Designing a nanobody against a DUF6514 family protein

The target is a DUF6514 family protein from Dysosmobacter: MEKSLAGIAWCKGNPVHYYLLTEELENELKLYGVSVSYLGETAQTRGLTLSYQGAMRLLDLLRRGTVTPVTACDVVMDWLLDQD

The starting nanobody, numbered sequentially rather than by an antibody scheme: QVQLQESGGGLVQPGGSLRLSCAASGSISSRYLVGWYRQAPGKQREPVAISDAGGSTQYAEPVKGRFTISRDNAQNKVYLQMNSLKPEDTAVYYCWLLDIRRSEDSWGQGTQVTVSS

Co-folded model of the target and the binder:
Amino acid sequence: MEKSLAGIAWCKGNPVHYYLLTEELENELKLYGVSVSYLGETAQTRGLTLSYQGAMRLLDLLRRGTVTPVTACDVVMDWLLDQD
Amino acid sequence: QVQLQESGGGLVQPGGSLRLSCAASGSISSRYLVGWYRQAPGKQREPVAISDAGGSTQYAEPVKGRFTISRDNAQNKVYLQMNSLKPEDTAVYYCWLLDIRRSEDSWGQGTQVTVSS
């Protein structure tokens, strides 16, 4: 599973890092997830979507909202429900 | 844990078609990736088709253009339409779910598909 930095936001003078998680399955299939790190805490959701563009849009939404690990999982799950 | 039960397997001639069904014991709505894996004799289980909550799909290269995954969230079912079947498609086919929140897989018991003259 690969983890690549997709964005940074600043919360109370400290960086929040937003990562794209890429999980490669056999037969070249890929799953995308997200990871949020802040002040030594990390929240992540692997295997979230098949859509690279969808994952990147979610990461931008997380970054623009300065979402931290405490609330990240709830924001991600709400995003999934809007995907319908 | 969601329980899965496959059906629709059988014996078919090359060039034929089959439709696999998978019934889930609970909701398979937006918190699950759903898919089909297969395992041929002497080989590792491999992904064939996956569908995410947003309706995006991906297929293993050998089946692109021939297989179609679909899901019916209202009836908690996943389907695999298999067209233009080849002998190399012979395998046990497994229904698969990934619970996104829990990062847990669920597997069916499998259904045999045999493509032979």
């Amino acid at each position: 599973m690969e983890k690549s930095l997709a964005g940074i936001a600043w919360c109370k003078g400290n960086p929040v890092h937003y990562y794209l998680l890429t999980e490669e399955l056999e037969n070249e299939l890929k799953l995308y997830g997200v990871s949020v790190s802040y002040l030594g805490e990390t929240a992540q959701t692997r295997g979230l979507t098949l859509s690279y563009q969808g994952a990147m849009r979610l990461l931008d939404l997380l970054r623009r909202g300065t979402v931290t690990p405490v609330t990240a999982c709830d924001v991600v799950m709400d995003w999934l429900l809007d995907q319908d | 844990q969601v329980q899965l039960q496959e059906s629709g397997g059988g014996l078919v001639q090359p060039g034929g078609s089959l439709r696999l069904s998978c019934a889930a014991s609970g909701s398979i709505s937006s918190r699950y990736l759903v898919g089909w894996y297969r395992q041929a004799p002497g080989k590792q289980r491999e992904p064939v088709a996956i569908s995410d909550a947003g309706g995006s799909t991906q297929y293993a290269e050998p089946v692109k253009g021939r297989f179609t995954i679909s899901r019916d969230n209202a009836q908690n079912k996943v389907y695999l339409q298999m067209n233009s079947l080849k002998p190399e498609d012979t395998a046990v086919y497994y229904c698969w779910l990934l619970d996104i929140r829990r990062s847990e897989d669920s597997w069916g018991q499998g259904t045999q598909v045999t493509v032979s003259s």

Every structure and outcome here is a computed prediction, and none is a laboratory measurement.

Round 1. What happens when the binder takes S56I+R101W, in CDR2 and CDR3? Prediction: The pair is neutral. Ser56 only grazes target Leu50, whereas isoleucine rests on target Ser51. Tryptophan keeps Arg101's packing against target Cys73 and Met77 but gives up its salt bridge to Asp74. Binder Arg31 and Leu98 gain contacts with target Met77 and Arg46, respectively, so gains and losses may cancel. The starting design remains the incumbent.

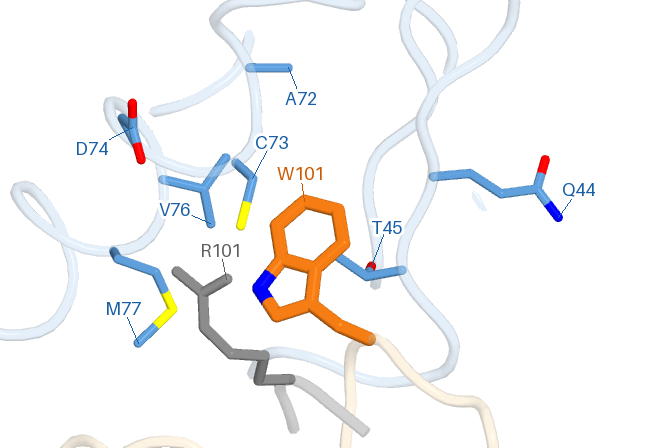
R101W near target Cys73, Asp74 and Met77, with the old side chain gray, the new one orange and target residues blue. Only one of the repeated predictions is pictured each time, with dashes for its possible hydrogen bonds; the text goes by what most predictions agree on, which may be fewer bonds.

Round 2. How does I50T+I100T, placing threonine in CDR2 and CDR3, fare? Prediction: It is strongly deleterious and is dropped. Binder Ile50 lies against target Leu29 and Leu50, and binder Ile100 against target Leu48 and Leu80. The variant cannot be placed reliably. Smaller, more polar side chains probably cover these leucines poorly, though neither change can be blamed alone.

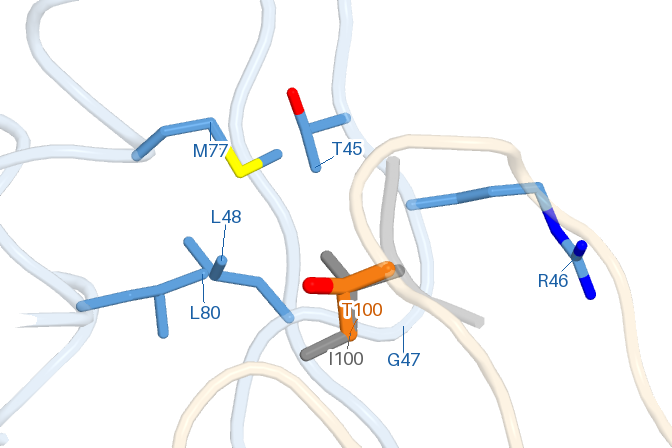
I100T, with the variant laid onto the incumbent's pose, near target Leu48, Met77 and Leu80.

Round 3. What about Q58K in CDR2? Prediction: The change is deleterious, so glutamine stays. Gln58 touches target Leu29 and Leu50, while lysine keeps only Leu50. New contacts from binder Ile50 to target Leu31 and binder Leu98 to target Arg46 apparently do not compensate.

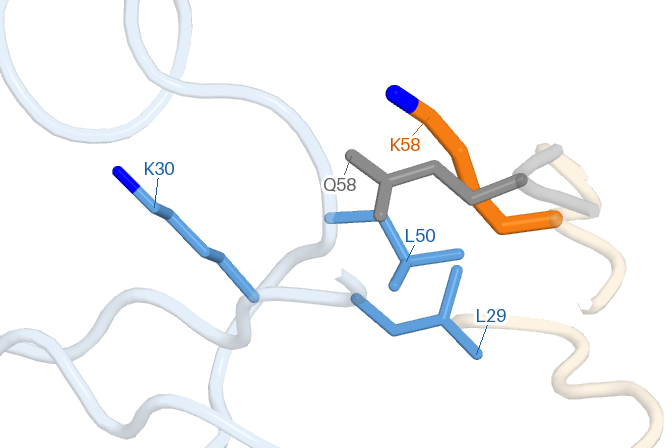
Q58K beside target Leu29, Lys30 and Leu50.

Round 4. Suppose G54K gives a CDR2 glycine a long side chain: what follows? Prediction: The effect is neutral, and the incumbent stands. Gly54 scarcely reaches target Gln83. Lysine lies against target Trp79 and Leu80 and hydrogen-bonds to the backbone of Trp79 and Asp82. Meanwhile binder Arg101 loses its salt bridge to target Asp74, which may offset the gain.

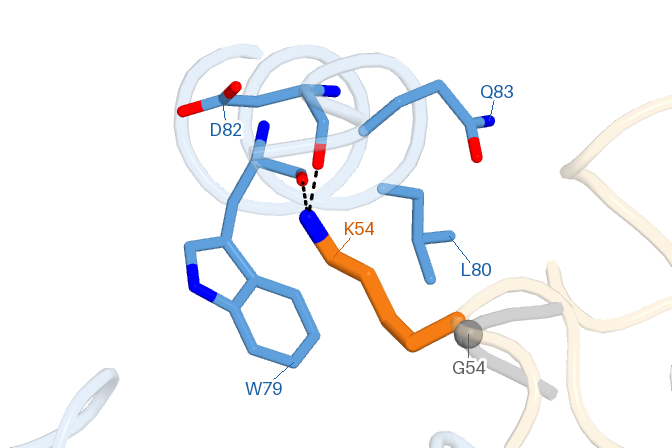
G54K near target Trp79, Leu80, Asp82 and Gln83.

Round 5. How does CDR2 respond to I50P+A53Y? Prediction: The pair is strongly deleterious and is discarded. In the incumbent, Ile50 covers target Leu29 and Leu50, while binder Ala53 brushes target Leu80 and Asp84. No dependable arrangement emerges for the variant. Proline could both remove packing and distort the backbone, but the tyrosine's bulk may also contribute.

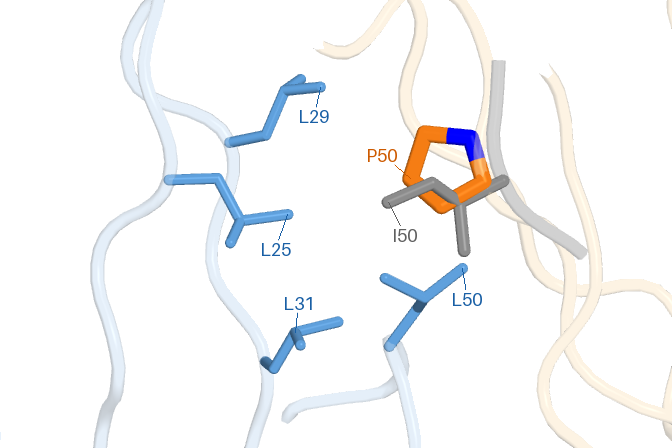
I50P among target Leu25, Leu29, Leu31 and Leu50.

Round 6. What does D52Y, also in CDR2, do alone? Prediction: It is strongly deleterious, and aspartate stays. Asp52 nestles against target Thr49 and Leu50, hydrogen-bonding to the former and to the backbone of the latter. With tyrosine, the binder's placement becomes uncertain. A large ring probably cannot reproduce the close polar fit of a short carboxylate.

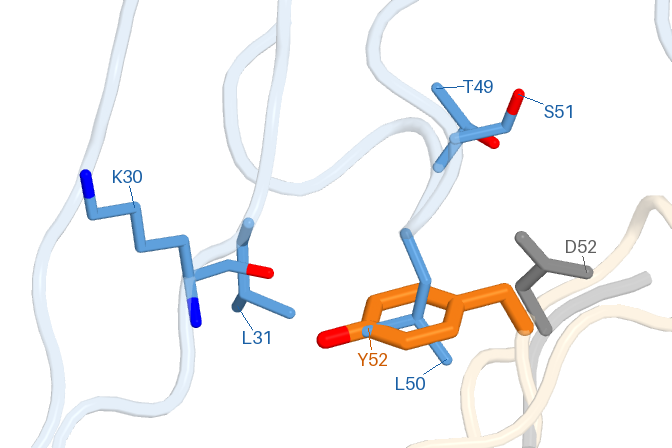
D52Y, with the variant laid onto the incumbent's pose, near target Thr49, Leu50 and Ser51.

Round 7. And S103Q, in CDR3? Prediction: This change is strongly beneficial, and the variant becomes the incumbent. Serine touches only target Arg46. Glutamine packs against both Thr45 and Arg46 and hydrogen-bonds to the Arg46 backbone, and binder Arg31 gains contact with target Met77. The extra length plausibly brings a polar group within reach of the target's main chain.

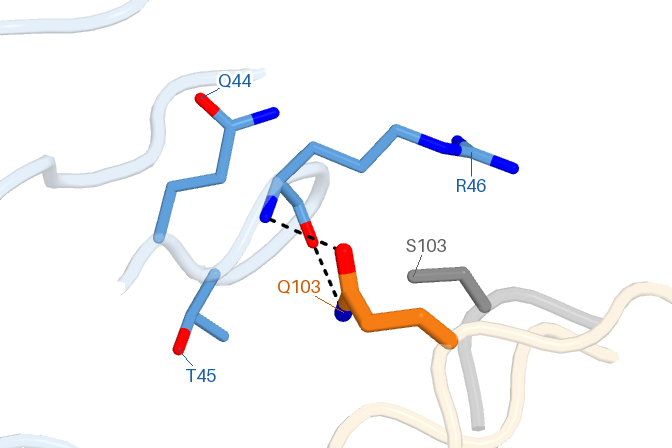
S103Q beside target Gln44, Thr45 and Arg46.

Round 8. What comes of removing a CDR2 hydroxyl with S51A? Prediction: The result is neutral, and serine is retained. Either residue makes only glancing contact with target Leu50, so the hydroxyl seems to add little to the interface.

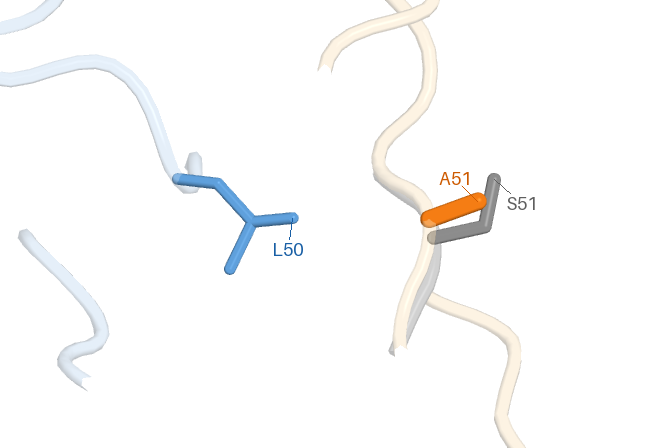
S51A near target Leu50.

Round 9. Where does R31F+Q58R, in CDR1 and CDR2, lead? Prediction: The pair is beneficial, and both changes enter the incumbent. Arg31 touches target Met77, whereas phenylalanine spreads across Met77, Leu80 and Leu81, a hydrophobic helix face well suited to a ring. Binder Arg58 keeps glutamine's packing against target Leu29 and Leu50, while the backbone hydrogen bond moves from target Lys30 to Leu50. Either change, or both, could account for the gain.

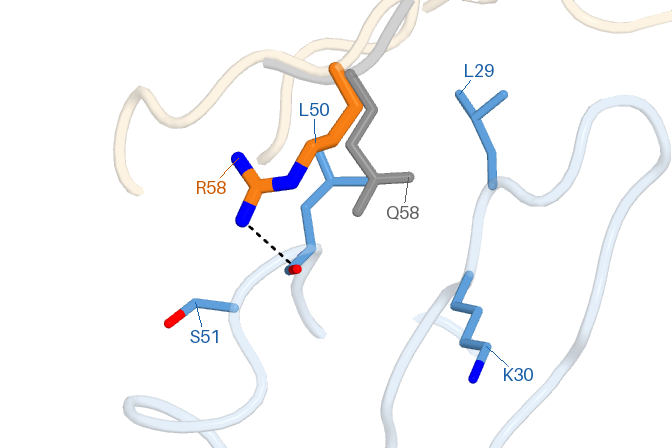
Q58R beside target Leu29, Lys30, Leu50 and Ser51.

Round 10. What is the effect of D105T in CDR3? Prediction: It is neutral, leaving the incumbent in place. Asp105 forms a salt bridge with target Arg46, and threonine has no lasting contact with the target. The bridge appears dispensable, perhaps because water competes well for these charges.

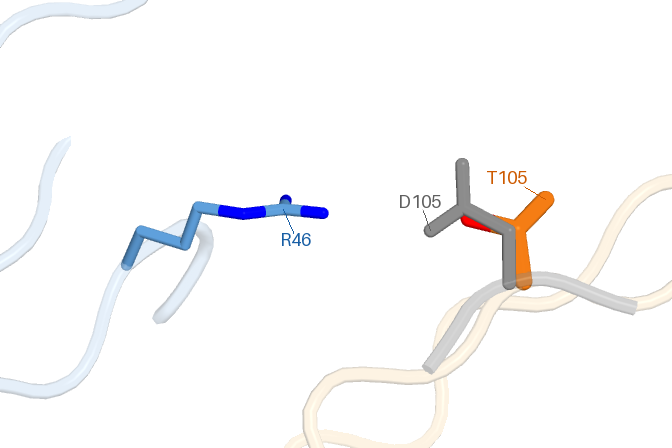
D105T near target Arg46.

Round 11. How does Y59N in CDR2 compare? Prediction: The change is neutral and is not kept. Tyrosine and asparagine alike only skim target Leu29. Elsewhere, binder Pro62 gains packing against target Asn27, while binder Glu61 approaches the similarly charged target Glu28. These effects may be small or may cancel.

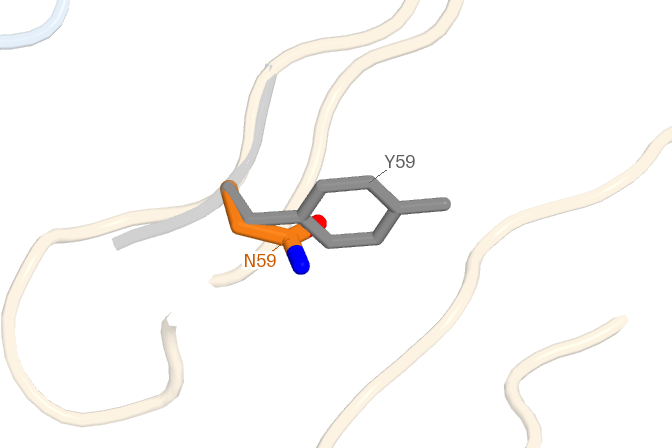
Y59N, with no target residue close enough to be drawn.

Round 12. What if CDR3 takes Q103W? Prediction: The outcome is strongly deleterious, so Gln103 stays. Glutamine lies along target Thr45 and Arg46 and bonds to the latter's backbone, whereas the tryptophan variant finds no trustworthy position on the target. A rigid indole may be too bulky here, or unable to make the same hydrogen bond.

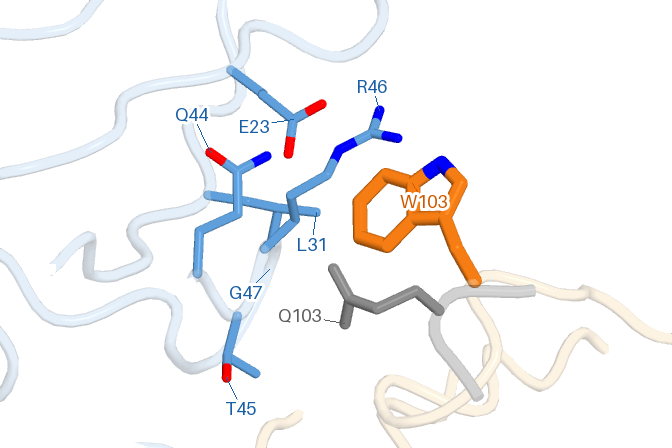
Q103W near target Thr45, Arg46 and Gly47.

Round 13. What does S56G do in CDR2? Prediction: It is neutral, and the incumbent continues. Ser56 now rests against target Leu50, which glycine hardly reaches. That small contact seems to count for little.

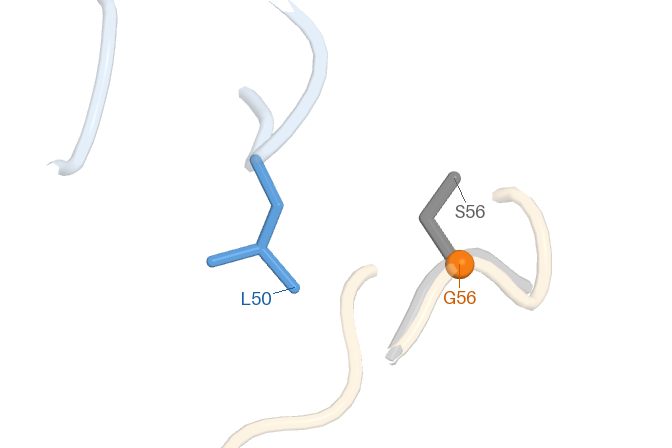
S56G beside target Leu50.

Round 14. How about D52E+R101I, in CDR2 and CDR3? Prediction: Together they are deleterious, and neither is kept. Glutamate preserves Asp52's hydrogen bonds to target Thr49 and the Leu50 backbone, but loses the packing against Thr49. Binder Arg101, which by now packs only against target Met77, gives way to an isoleucine that does the same. Glutamate's extra methylene may loosen the fit, although the isoleucine cannot be excluded as a cause.

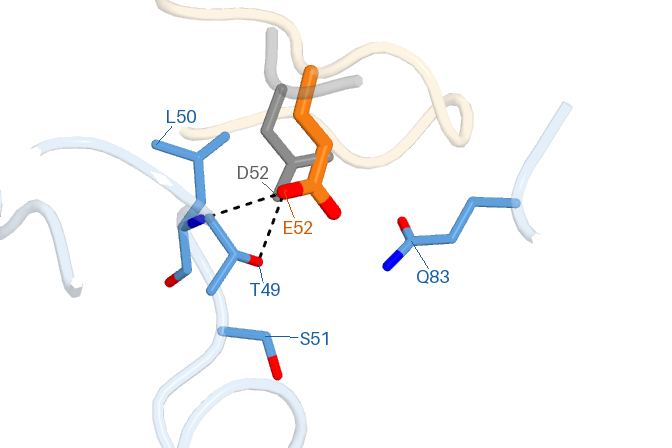
D52E near target Thr49, Leu50 and Ser51.

Round 15. What follows from L98F in CDR3? Prediction: The change is beneficial and joins the incumbent. Leucine touches target Gly47, while phenylalanine covers Arg46 as well. Glycine leaves the main chain accessible, so a flat ring plausibly fits well over this stretch of loop.

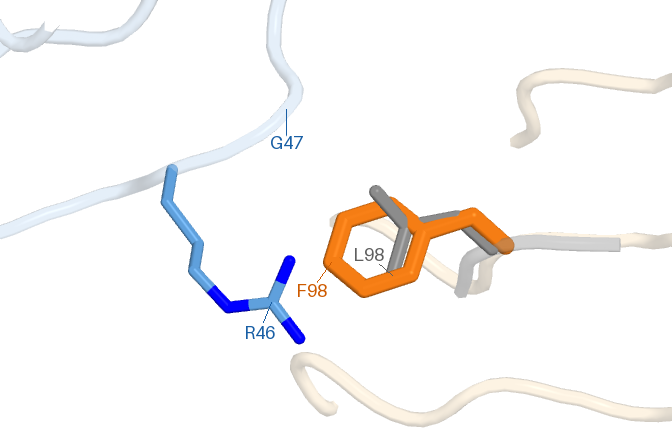
L98F beside target Arg46 and Gly47.

Round 16. How does the binder fare with S29N+S56T, in CDR1 and CDR2? Prediction: This pair is neutral and is left behind. Neither residue at binder position 29 engages the target consistently, and threonine meets target Leu50 just as Ser56 does.

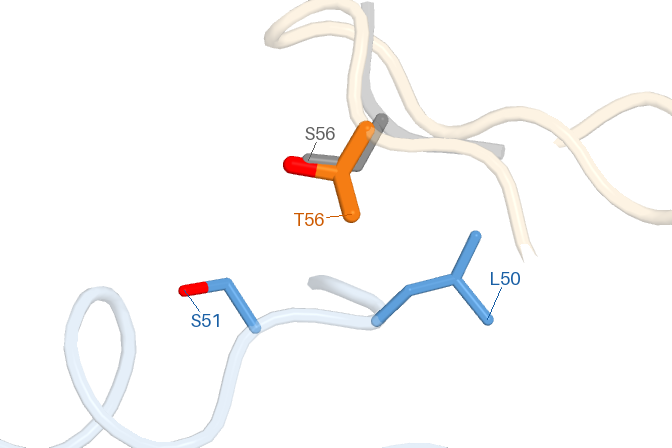
S56T near target Leu50 and Ser51.

Round 17. What happens with L33N+F98L, which alters CDR1 and restores leucine in CDR3? Prediction: The combination is neutral, so Leu33 and Phe98 stay. Leu33 packs against target Leu31 and Gly47, whereas asparagine hydrogen-bonds to the Gly47 backbone. Binder Leu98 keeps target Gly47 but loses Arg46. Binder Ile100 trades target Leu48 for Met77, and binder Arg58 loses its bond to the target Leu50 backbone. The new hydrogen bond may balance the losses, but that is an inference.

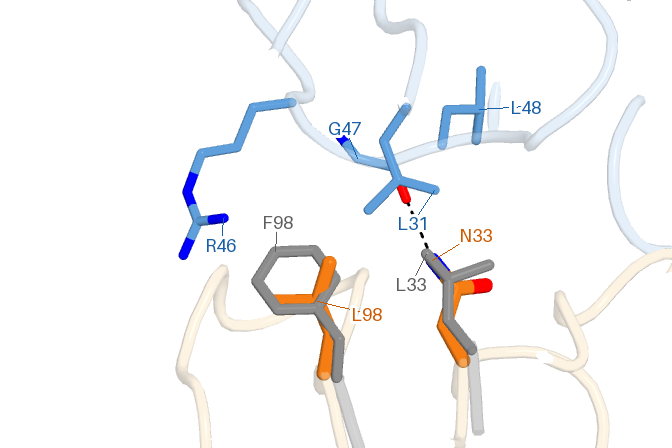
L33N+F98L near target Leu31, Arg46, Gly47 and Leu48.

Round 18. What of D52M+R101Y, in CDR2 and CDR3? Prediction: These changes are strongly deleterious as a pair and are dropped. Methionine still touches target Thr49 and Leu50 but makes neither of Asp52's hydrogen bonds. Tyrosine keeps Arg101's contact with target Met77, while binder Ile50 and Arg58 both lose target Leu29. The missing hydrogen bonds are a likely cause, though this round does not separate the two changes.

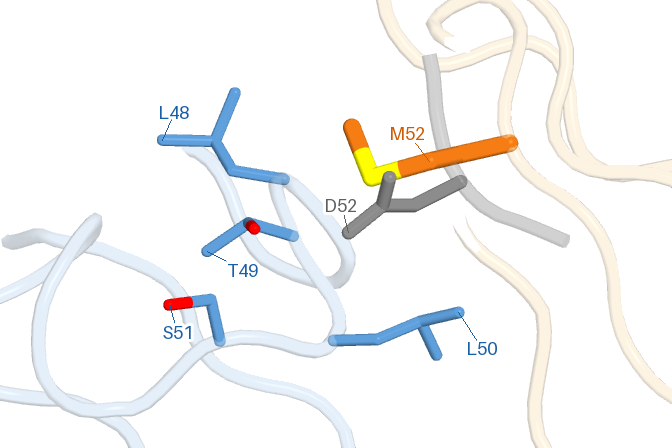
D52M beside target Leu48, Thr49, Leu50 and Ser51.

Round 19. How does R58K+Q103D, in the same two loops, turn out? Prediction: It is deleterious, and the incumbent holds. Lysine still touches target Leu50 but lacks Arg58's backbone bond there and its contact with target Leu29, which binder Ile50 also loses. Aspartate keeps contact with target Arg46 and adds a salt bridge, at the cost of Gln103's backbone bond and its packing against target Thr45. The charge pair apparently does not repay these combined losses.

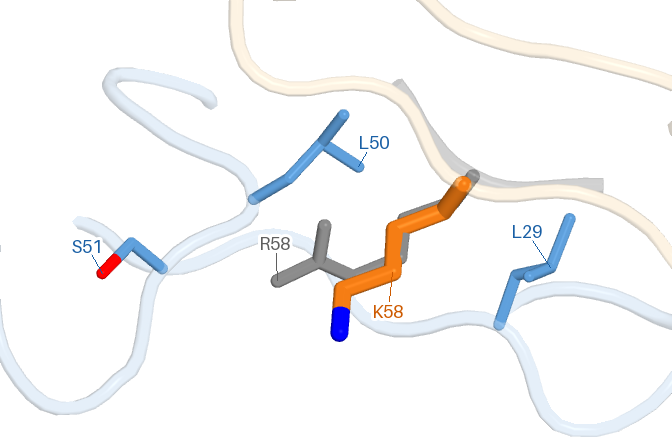
R58K near target Leu29, Leu50 and Ser51.

The best design overall carries R31F+Q58R+L98F+S103Q. Relative to the start, this set is predicted to be strongly beneficial, and the interface is modelled with confidence.

The final sequence: QVQLQESGGGLVQPGGSLRLSCAASGSISSFYLVGWYRQAPGKQREPVAISDAGGSTRYAEPVKGRFTISRDNAQNKVYLQMNSLKPEDTAVYYCWLFDIRRQEDSWGQGTQVTVSS

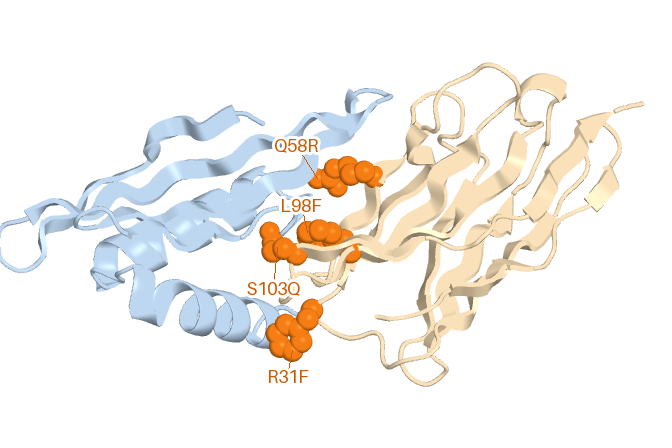
The whole final complex, with the target pale blue, the binder pale orange and the side chains that differ from the start as orange spheres.

What, then, does this target want from a binder? The predictions favor a close fit along the target stretch from Thr45 to Leu50, with hydrogen bonds to its backbone. On the binder, that means a short carboxylate at 52, glutamine's slender amide at 103 and an aromatic ring at 98. At binder position 58, arginine or glutamine spans target Leu29 and Leu50, which lysine does not, so shape seems to matter more than positive charge.

The predictions also favor hydrophobic cover on either side. Binder Ile50 sits on target Leu29 and Leu50, binder Ile100 on target Leu48 and Leu80, and binder Phe31, whose gain comes jointly with Arg58, on the target helix bearing Met77, Leu80 and Leu81. Framework residues Glu46, Pro47 and Ala60 meet the target around Asn27, but their importance is untested.

Binder positions 29, 51, 54, 56, 59 and 105 tolerate the changes tried without a predicted gain, and the salt bridges to target Asp74 and Arg46 appear expendable. The designs to avoid, on these predictions, are those that replace Asp52 with something larger, put tryptophan at 103 or lysine at 58, or give up the hydrophobic side chains at 50 and 100, although the evidence on those two isoleucines comes only from paired changes.